The surface to be covered on this target, signal recognition particle 19 kDa protein from Candidatus Verstraetearchaeota, combines a helix rich in acidic residues, a neighbouring strand with the loop after it, and a short stretch of a second helix. Greasy patches lie among the charges, so a binder here has to satisfy both.

Target sequence: MSRDRNYLVVWPAYFDSQRTRLEGRKVPKALSVEAPSVELIYEVCKELGLAPILELDKRLPRSHWEKSGRVLIKKVKKKTDLLMEIGKALHDKSLALKLKPGSKSK

Starting binder, a 68-residue minibinder: MSEEEKRREIIKIIIENVASAIESYIDIIRMNPGKLSPEEKIEIGIRIITIAIITIINKIEELLRENQ

Modelled complex:
């Protein structure tokens, strides 16, 4: 656990394939997922070693419907590089989440 | 890898990821003191468990694929 307070704020909208860049998406759609939960983002960041903190009561500025929560991560490299890594990991994990639970193929 | 070694690795994957999911749930609750209704805590738990199950399945499938 580090005393370093240099962190980045990461919002689910950054990785939402249903949003345009003007609506807050910050990665290409190929590195996005449909309506990602903040918990999924938290777990991906944890797996990447980014020491995430999840704040469930926060709303994205300009959000017009509800609080989305946000994740705070350790800034270990450039913001854009971190967002690309998170997006890729989210996208890869999201493909797995589309498997039918309990399905027995064959 | 022997069948015994595969069995031990599968058990390790399950234990480690279940422990991680429990840790995540506890940490999230502690990070948000006084801000969560009982229903919200249940919803968070369901999401964390779902993510853990998929993560475990993926890791087991990858283990089995690599050892064929």
């Amino acid at each position: 656990m580090s005393r370093d307070r240099n962190y980045l704020v990461v919002w689910p909208a950054y990785f939402d394939s249903q949003r345009t860049r003007l609506e807050g998406r910050k990665v290409p759609k190929a590195l996005s997922v449909e309506a990602p939960s903040v918990e999924l983002i938290y777990e991906v960041c944890k797996e990447l070693g980014l020491a995430p903190i999840l704040e469930l009561d926060k709303r994205l500025p300009r959000s017009h419907w509800e609080k989305s929560g946000r994740v705070l991560i350790k800034k270990v490299k450039k913001k854009t590089d971190l967002l690309m890594e998170i997006g890729k990991a989210l996208h890869d994990k999201s493909l797995a989440l589309k498997l039918k639970p309990g399905s027995k193929s064959k | 890898m022997s069948e015994e070694e595969k069995r031990r690795e599968i058990i390790k994957i399950i234990i480690e990821n279940v422990a991680s999911a429990i840790e995540s749930y506890i940490d999230i609750i502690r990070m948000n003191p006084g801000k969560l209704s009982p229903e919200e805590k249940i919803e968070i738990g369901i999401r964390i468990i779902t993510i853990a199950i998929i993560t475990i399945i993926n890791k087991i499938e990858e283990l089995l694929r690599e050892n064929q």

On the target, the first helix offers Glu39, Leu40, Tyr42, Glu43, Lys46 and Glu47; the strand and loop offer Ile53, Leu54, Leu56 and Asp57; the second helix offers Lys93, Ala96 and Leu97. The binder covers them with two helices joined by a loop. Its helix 1 faces Tyr42, Lys46 and Leu54, its loop sits by Leu56 and Asp57, and its helix 2 runs along Glu39 and Glu43 towards Ala96.

Every structure and every outcome below comes from computer modelling, not from a laboratory measurement, and whether any of these designs really binds is unknown. Each variant is compared with the baseline, the best design so far; a variant that ranks higher becomes the new baseline.

What happens with tyrosine in place of Arg47, in the middle of binder helix 2?

Prediction: the variant ranks far worse, and the baseline stays. In the baseline, Arg47 lies against the target's Glu39 and forms a salt bridge with it. For the variant, the model finds no placement it can trust, so no new contacts can be read. A likely reason is charge: tyrosine has no positive charge to offer Glu39.

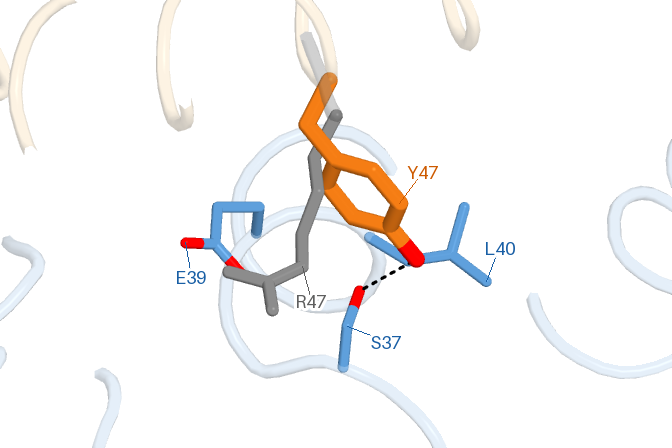
Tyrosine in place of Arg47, near target residues Ser37, Glu39 and Leu40; the old side chain is gray, the new one orange and the target blue. The close-ups each come from a single predicted structure, whose polar contacts are dashed; some don't hold up in repeat predictions, and the text doesn't count them.

What if tyrosine at 47 comes with three more mutations: tyrosine in place of Lys35, valine in place of Leu36 and valine in place of Ile44?

Prediction: inferior by the score, so the baseline is kept. Loop residues Lys35 and Leu36 touch Asp57 and Leu56 in the baseline; their replacements hold no lasting contact with the target. In helix 2, Val44 keeps Leu56 but loses Glu39, while Tyr47 does find a place here, against Ser37 and Glu39, without the salt bridge. The lost loop contacts and lost charge pairing may both contribute, but the four mutations cannot be separated.

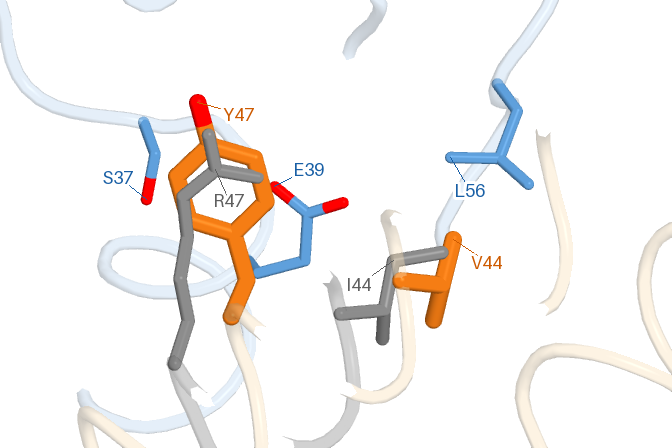
Tyrosine in place of Arg47 and valine in place of Ile44, near target residues Ser37, Glu39 and Leu56.

How does the loop between the helices take tyrosine in place of Asn32?

Prediction: this mutation is strongly deleterious, and the baseline is unchanged. The side chain of Asn32 hydrogen-bonds to the target's backbone at Leu54 and Leu56 and also rests against Leu56. With tyrosine, the modelled complex is too uncertain to show what replaces those contacts. Tyrosine is much larger and lacks the amide group, which probably makes it a poor substitute.

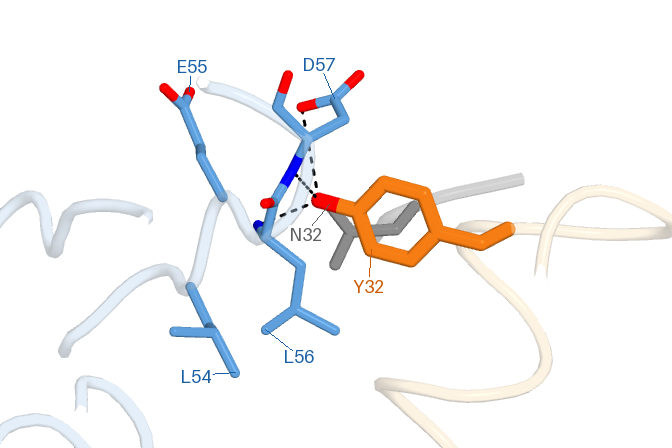
Tyrosine in place of Asn32, near target residues Leu54, Glu55, Leu56 and Asp57.

What do four mutations do together: lysine in place of Ser20, glutamine in place of Met31, valine in place of Ile44 and lysine in place of Glu61?

Prediction: neutral; the variant scores about level with the baseline, which is retained. On helix 1, Ser20 gives up its hydrogen bonds to the target's Lys46, and the new lysine only grazes that residue. Met31 touches Tyr42, Ile53 and Leu54; Gln31 keeps Ile53 and adds a hydrogen bond to the backbone of Leu54. On helix 2, Val44 has only faint contact with Glu39 and Leu56, and Lys61 lightly meets Leu99 and Lys100. Gains and losses may cancel, though the contacts cannot prove it.

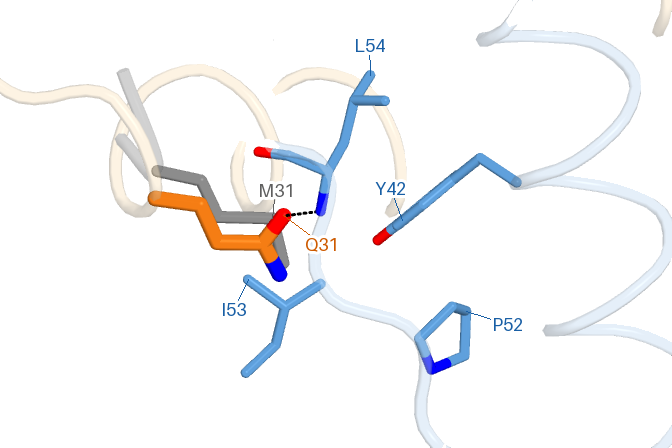
Glutamine in place of Met31, near target residues Tyr42, Pro52, Ile53 and Leu54.

What follows from arginine in place of Glu40, early in binder helix 2?

Prediction: beneficial. The variant ranks higher and becomes the baseline, so Arg40 is carried forward. Glu40 pairs with the target's Lys67; Arg40 instead forms a salt bridge with Asp57 and lies against Leu56, while the binder's Lys35 loses its contact with Asp57. The reversed charge suits acidic Asp57, and the added contact with Leu56 may help too.

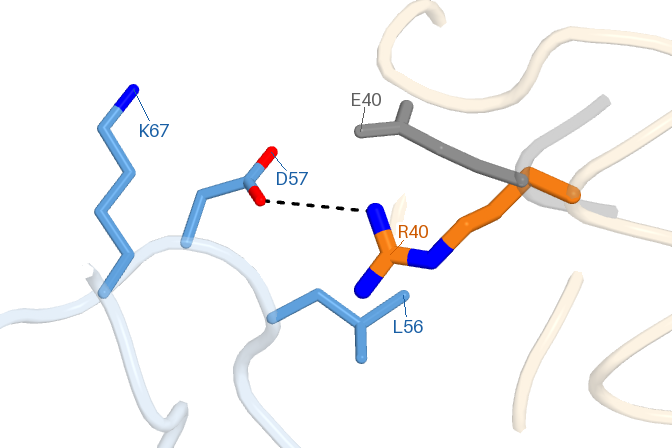
Arginine in place of Glu40, near target residues Leu56, Asp57 and Lys67.

Can helix 1 and the loop take four larger or greasier side chains: tyrosine in place of Ser20, tryptophan in place of Asp27, tyrosine in place of Ile28 and leucine in place of Asn32?

Prediction: the variant ranks much lower than the baseline, which stays. At stake are Ser20's hydrogen bonds to Lys46, Ile28's contacts with Tyr42 and Leu54, and Asn32's hydrogen bonds to the target backbone; Asp27 only brushes Tyr42. The model gives no dependable arrangement for the replacements. Added bulk and the loss of polar groups are plausible causes, but no single mutation can be blamed.

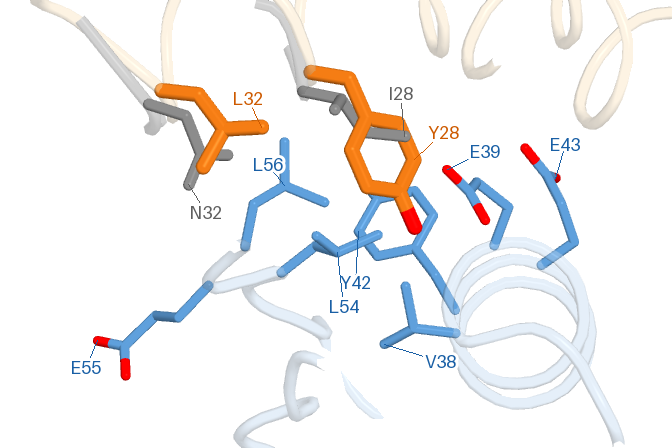
Tyrosine in place of Ile28 and leucine in place of Asn32, laid onto the earlier design's pose, near target residues including Glu39, Tyr42, Leu54 and Leu56.

Does tyrosine in place of Asn58, towards the far end of helix 2, change the ranking?

Prediction: hardly; the mutation is neutral, and the baseline remains. Asn58 makes only light contact with the target's Lys93 and Ala96. Tyr58 settles more firmly against Ala96. Alanine is small and offers little surface to grip, which may be why the larger ring brings no clear gain.

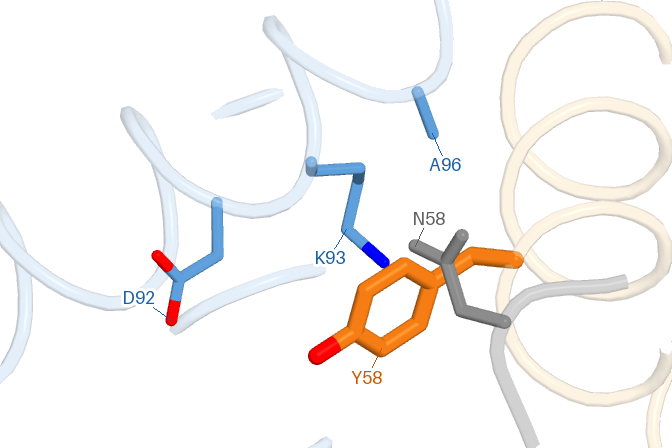
Tyrosine in place of Asn58, near target residues Asp92, Lys93 and Ala96.

How much does one carbon matter when valine stands in place of Ile28, in the middle of helix 1?

Prediction: a great deal; the variant is far inferior by the score, and the baseline holds. Yet Val28, like Ile28, still touches the target's Tyr42 and Leu54. The recorded loss is elsewhere, where the binder's Ile48 no longer meets Glu43. Valine's smaller side chain may fill the space less well, but the contacts do not account for so large a drop.

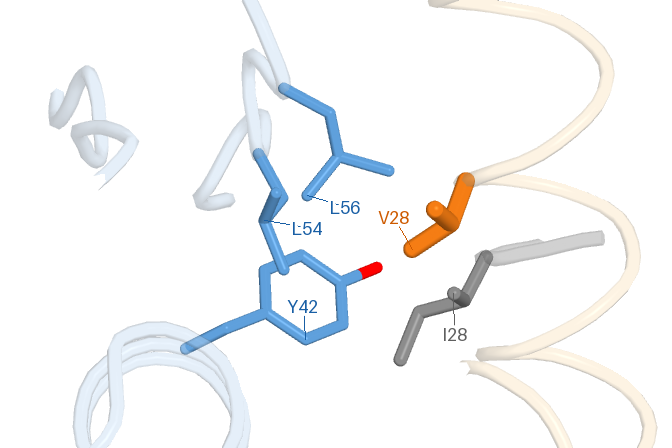
Valine in place of Ile28, near target residues Tyr42, Leu54 and Leu56.

What is the combined effect of lysine in place of Ser24, tyrosine in place of Leu36, lysine in place of Arg40 and isoleucine in place of Thr55?

Prediction: strongly deleterious, leaving the baseline in place. Ser24, on helix 1, hydrogen-bonds to the target's Glu43 and Lys46. Leu36 and Arg40 both meet Leu56, with Arg40 also paired to Asp57, and Thr55 hydrogen-bonds to Glu47 and Lys93. None of the new contacts can be modelled reliably. Lysine at 24 would bring a positive charge near Lys46, one possible problem among several.

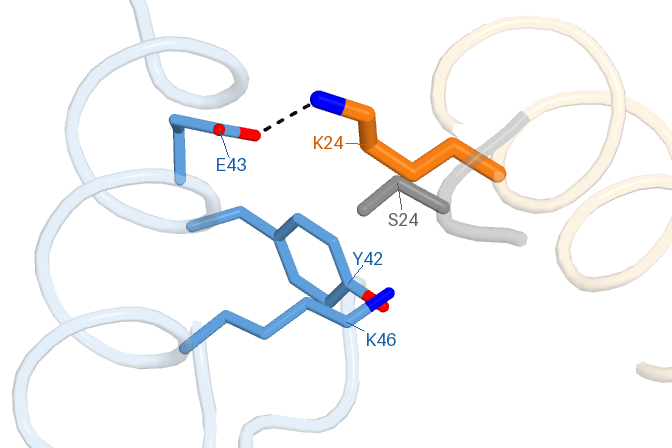
Lysine in place of Ser24, near target residues Tyr42, Glu43 and Lys46.

How does the baseline compare with a variant carrying tyrosine in place of Glu23, tryptophan in place of Asp27, histidine in place of Arg40 and tyrosine in place of Ile44?

Prediction: the variant ranks far worse, so nothing is carried forward. On helix 1, Glu23 forms a salt bridge with the target's Lys46, and Asp27 has slight contact with Tyr42. On helix 2, Arg40 serves Leu56 and Asp57, while Ile44 lies against Glu39. The replacements have no trustworthy modelled position. Tyrosine cannot supply Glu23's negative charge, but the result belongs to all four mutations.

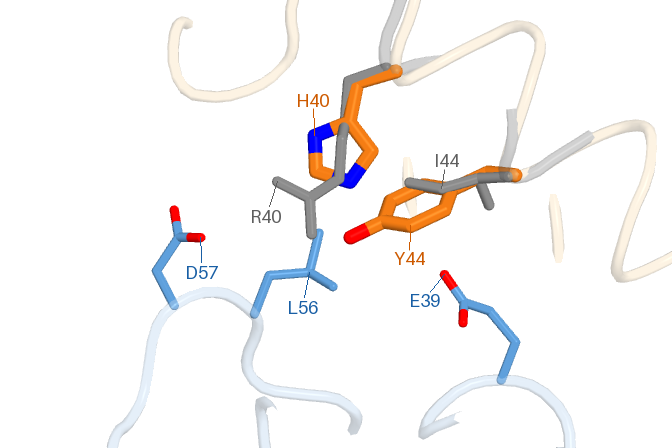
Tyrosine in place of Ile44 and histidine in place of Arg40, laid onto the earlier design's pose, near target residues Glu39, Leu56 and Asp57.

What if leucine stands in place of Ser24, asparagine in place of Arg40, glutamate in place of Ile48 and leucine in place of Ile54?

Prediction: by the score this is far inferior, and the baseline continues. Ser24 hydrogen-bonds to Glu43 and Lys46, Arg40 pairs with Asp57, Ile48 lies against Glu39 and Glu43, and Ile54 covers Ala96 and Leu97. No replacement contact is modelled with confidence. Glutamate at 48 would face two target glutamates, so repulsion between like charges is a reasonable suspicion, though not an isolated cause.

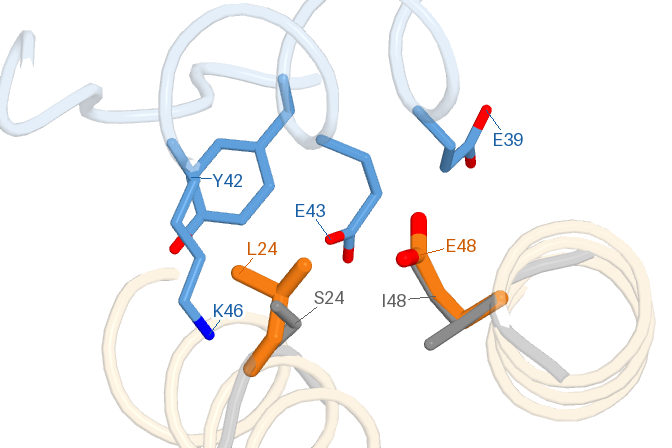
Leucine in place of Ser24 and glutamate in place of Ile48, laid onto the earlier design's pose, near target residues Glu39, Tyr42, Glu43 and Lys46.

And tyrosine in place of Ile44 as the only mutation?

Prediction: far worse than the baseline, which is kept. Ile44 sits on helix 2 against the target's Glu39. The model cannot place the complex securely once tyrosine is there. Since this variant changes nothing else, position 44 itself is sensitive to the mutation, probably because the aromatic ring is too bulky for the space.

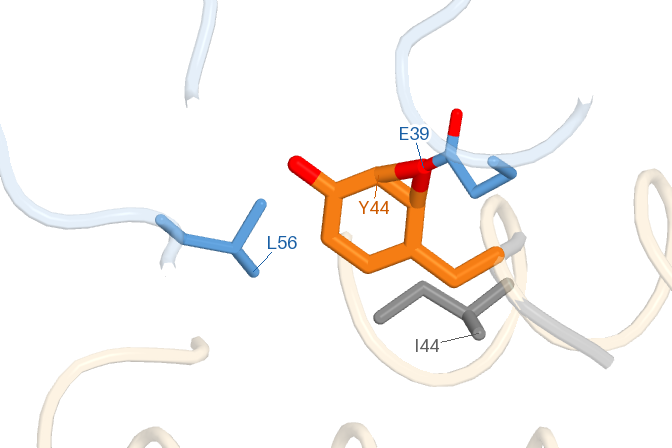
Tyrosine in place of Ile44, near target residues Glu39 and Leu56.

What comes of glutamate in place of Pro38, alanine in place of Ile54, aspartate in place of Thr55 and lysine in place of Asn58?

Prediction: the variant ranks lower, and the baseline stands. Residue 38, at the start of helix 2, has no lasting target contact before or after. Ala54 keeps Leu97 but loses Ala96. Asp55 gains a salt bridge with Lys93 but sits close to the target's Glu47, and Lys58 rests against Ala96. Arg40 also loses its salt bridge with Asp57. The like charges at Asp55 and Glu47 may offset the new pairing.

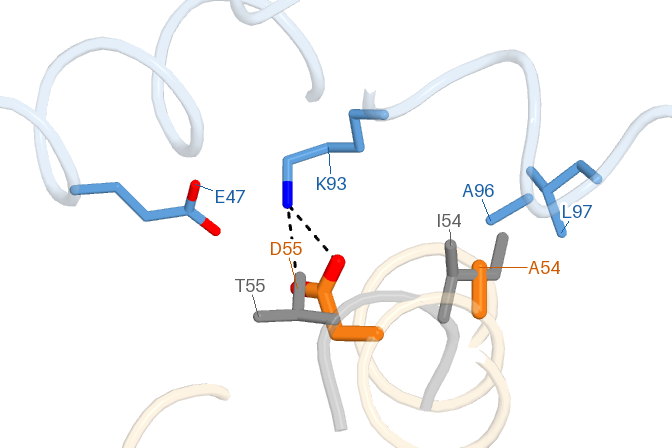
Alanine in place of Ile54 and aspartate in place of Thr55, near target residues Glu47, Lys93, Ala96 and Leu97.

How do asparagine in place of Ser20, leucine in place of Asp27, arginine in place of Ile28 and glutamine in place of Arg40 fare together?

Prediction: very deleterious; the baseline does not change. The variant puts at risk Ser20's hydrogen bonds to Lys46, Ile28's contacts with Tyr42 and Leu54, and Arg40's salt bridge with Asp57. What takes their place is unclear in the model. A charged arginine is a doubtful replacement for greasy Ile28, but the combination hides each mutation's share.

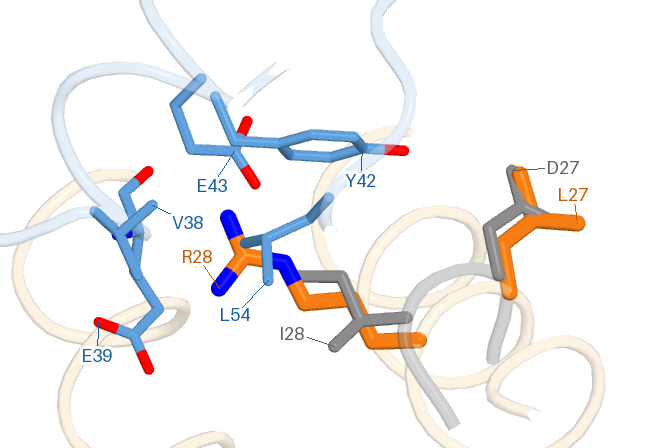
Arginine in place of Ile28 and leucine in place of Asp27, laid onto the earlier design's pose, near target residues Val38, Glu39, Tyr42, Glu43 and Leu54.

Does threonine in place of Ile28 serve on its own?

Prediction: no; it ranks far below the baseline, which remains. Ile28 touches the target's Tyr42 and Leu54 from helix 1, and the threonine variant has no pose firm enough to compare. Threonine is both smaller and more polar than isoleucine, a probable disadvantage beside these largely greasy neighbours.

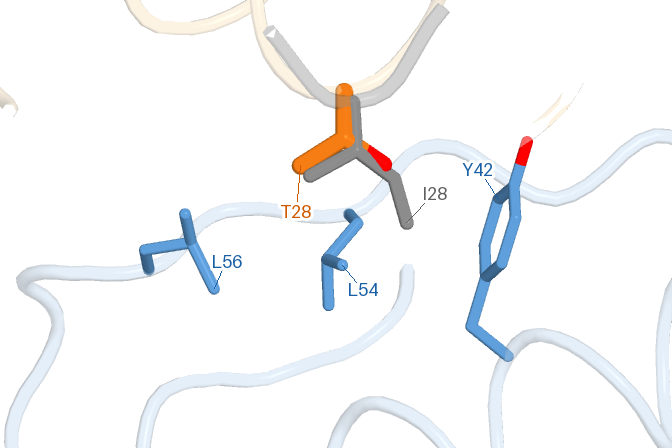
Threonine in place of Ile28, near target residues Tyr42, Leu54 and Leu56.

What does alanine in place of Asn32 reveal about the loop?

Prediction: a heavy loss by the score, with the baseline retained. Ala32 has only marginal contact with Leu56, and the hydrogen bonds to the target's backbone at Leu54 and Leu56 are gone. The binder's Met31 also loses Tyr42 and Leu54. Alanine's side chain cannot hydrogen-bond, which likely explains part of the drop.

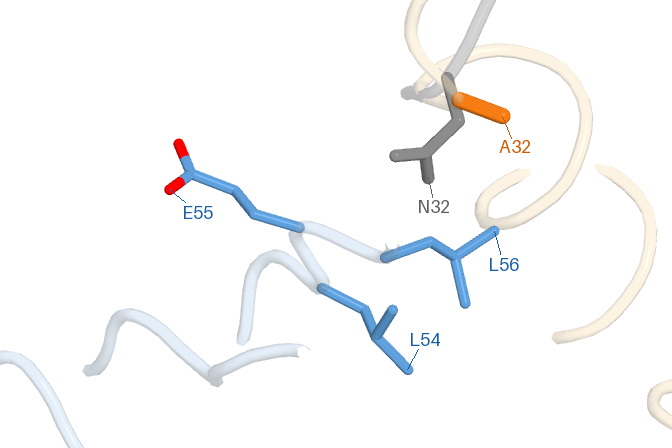
Alanine in place of Asn32, near target residues Leu54, Glu55 and Leu56.

Is valine an adequate stand-in for Ile51, on helix 2?

Prediction: it is inferior to the baseline, which stays. Ile51 touches the target's Glu39, Leu40 and Glu43. Val51 keeps the last two and gains Lys93, but loses Glu39. The smaller side chain may fill this area less completely.

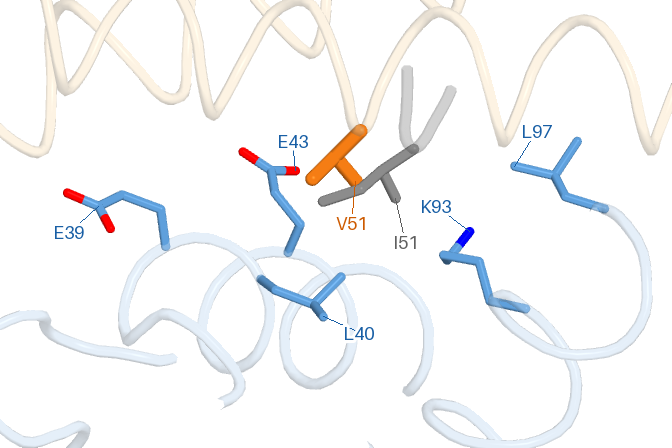
Valine in place of Ile51, near target residues Glu39, Leu40, Glu43, Lys93 and Leu97.

What happens with isoleucine in place of Lys6, asparagine in place of Met31, serine in place of Ile44 and glycine in place of Ile54?

Prediction: the combination is superior by the score and becomes the baseline, so all four mutations join Arg40. Ile6 has no steady target contact. Asn31 keeps Ile53 but gives up Tyr42 and Leu54, and Gly54 has only a trace of contact with Leu97. Ser44 still touches Glu39 and now hydrogen-bonds to it. Elsewhere, Ser24 gains Tyr42, Ile28 gains Leu56, and Arg40 exchanges its salt bridge with Asp57 for one with Glu39. Polar serine plausibly suits Glu39, but the gain cannot be assigned to any one mutation.

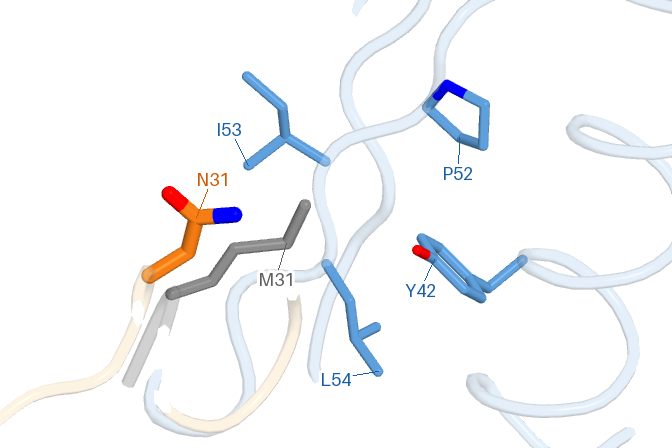
Asparagine in place of Met31, near target residues Tyr42, Pro52, Ile53 and Leu54.

Does tyrosine in place of Asn58 behave differently on this new baseline?

Prediction: it is neutral here too, and the baseline stays. Asn58 already rests against the target's Ala96, and Tyr58 does the same. The unchanged contact is consistent with the level ranking.

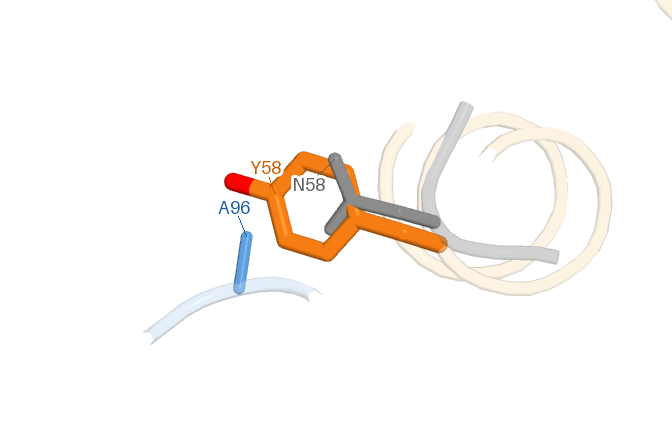
Tyrosine in place of Asn58, near target residue Ala96.

The overall best is therefore the last baseline, with Ile6, Asn31, Arg40, Ser44 and Gly54. It ranks far better than the starting design, and its interface is modelled with confidence.

Final binder: MSEEEIRREIIKIIIENVASAIESYIDIIRNNPGKLSPERKIESGIRIITIAIGTIINKIEELLRENQ

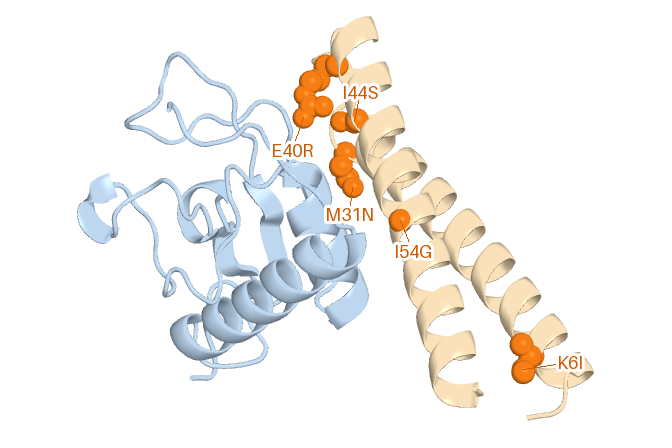
The whole final complex, with the target in pale blue, the binder in pale orange and the side chains that differ from the start as orange spheres.

What, then, does this target want from a binder? The predictions favor a greasy side chain of the right size at 28, facing Tyr42 and Leu54: isoleucine outranks both valine and threonine there. Position 51 also prefers isoleucine to valine. At 32, asparagine is the clearest polar need, since alanine and tyrosine each rank far lower alone.

Along the acidic helix, positive charge helps. Arg47 pairs with Glu39, and tyrosine is a poor replacement. Arginine at 40 outranks glutamate and can pair with Asp57 or Glu39; lysine, histidine, asparagine and glutamine appear there only in losing combinations, so their own effects stay open. Position 44 should avoid tyrosine, while serine is acceptable within a winning combination.

Near Lys46, the best design keeps Ser20, Glu23 and Ser24, and near Lys93 it keeps Thr55. Their replacements are tried only in groups, one of which, with lysine at 20, ranks level, so the need for each is less certain. The same caution covers Leu36, beside Leu56, and Ile48, where a negative charge close to Glu39 and Glu43 looks unwise.

Some positions are more forgiving. Met31 and Ile54 can give way to asparagine and glycine in a successful combination, and position 58 accepts asparagine or tyrosine equally. The broad advice is to keep the well-fitted isoleucines and the loop asparagine, match charge to the acidic helix, and not count on extra bulk or extra contacts to improve the predicted ranking.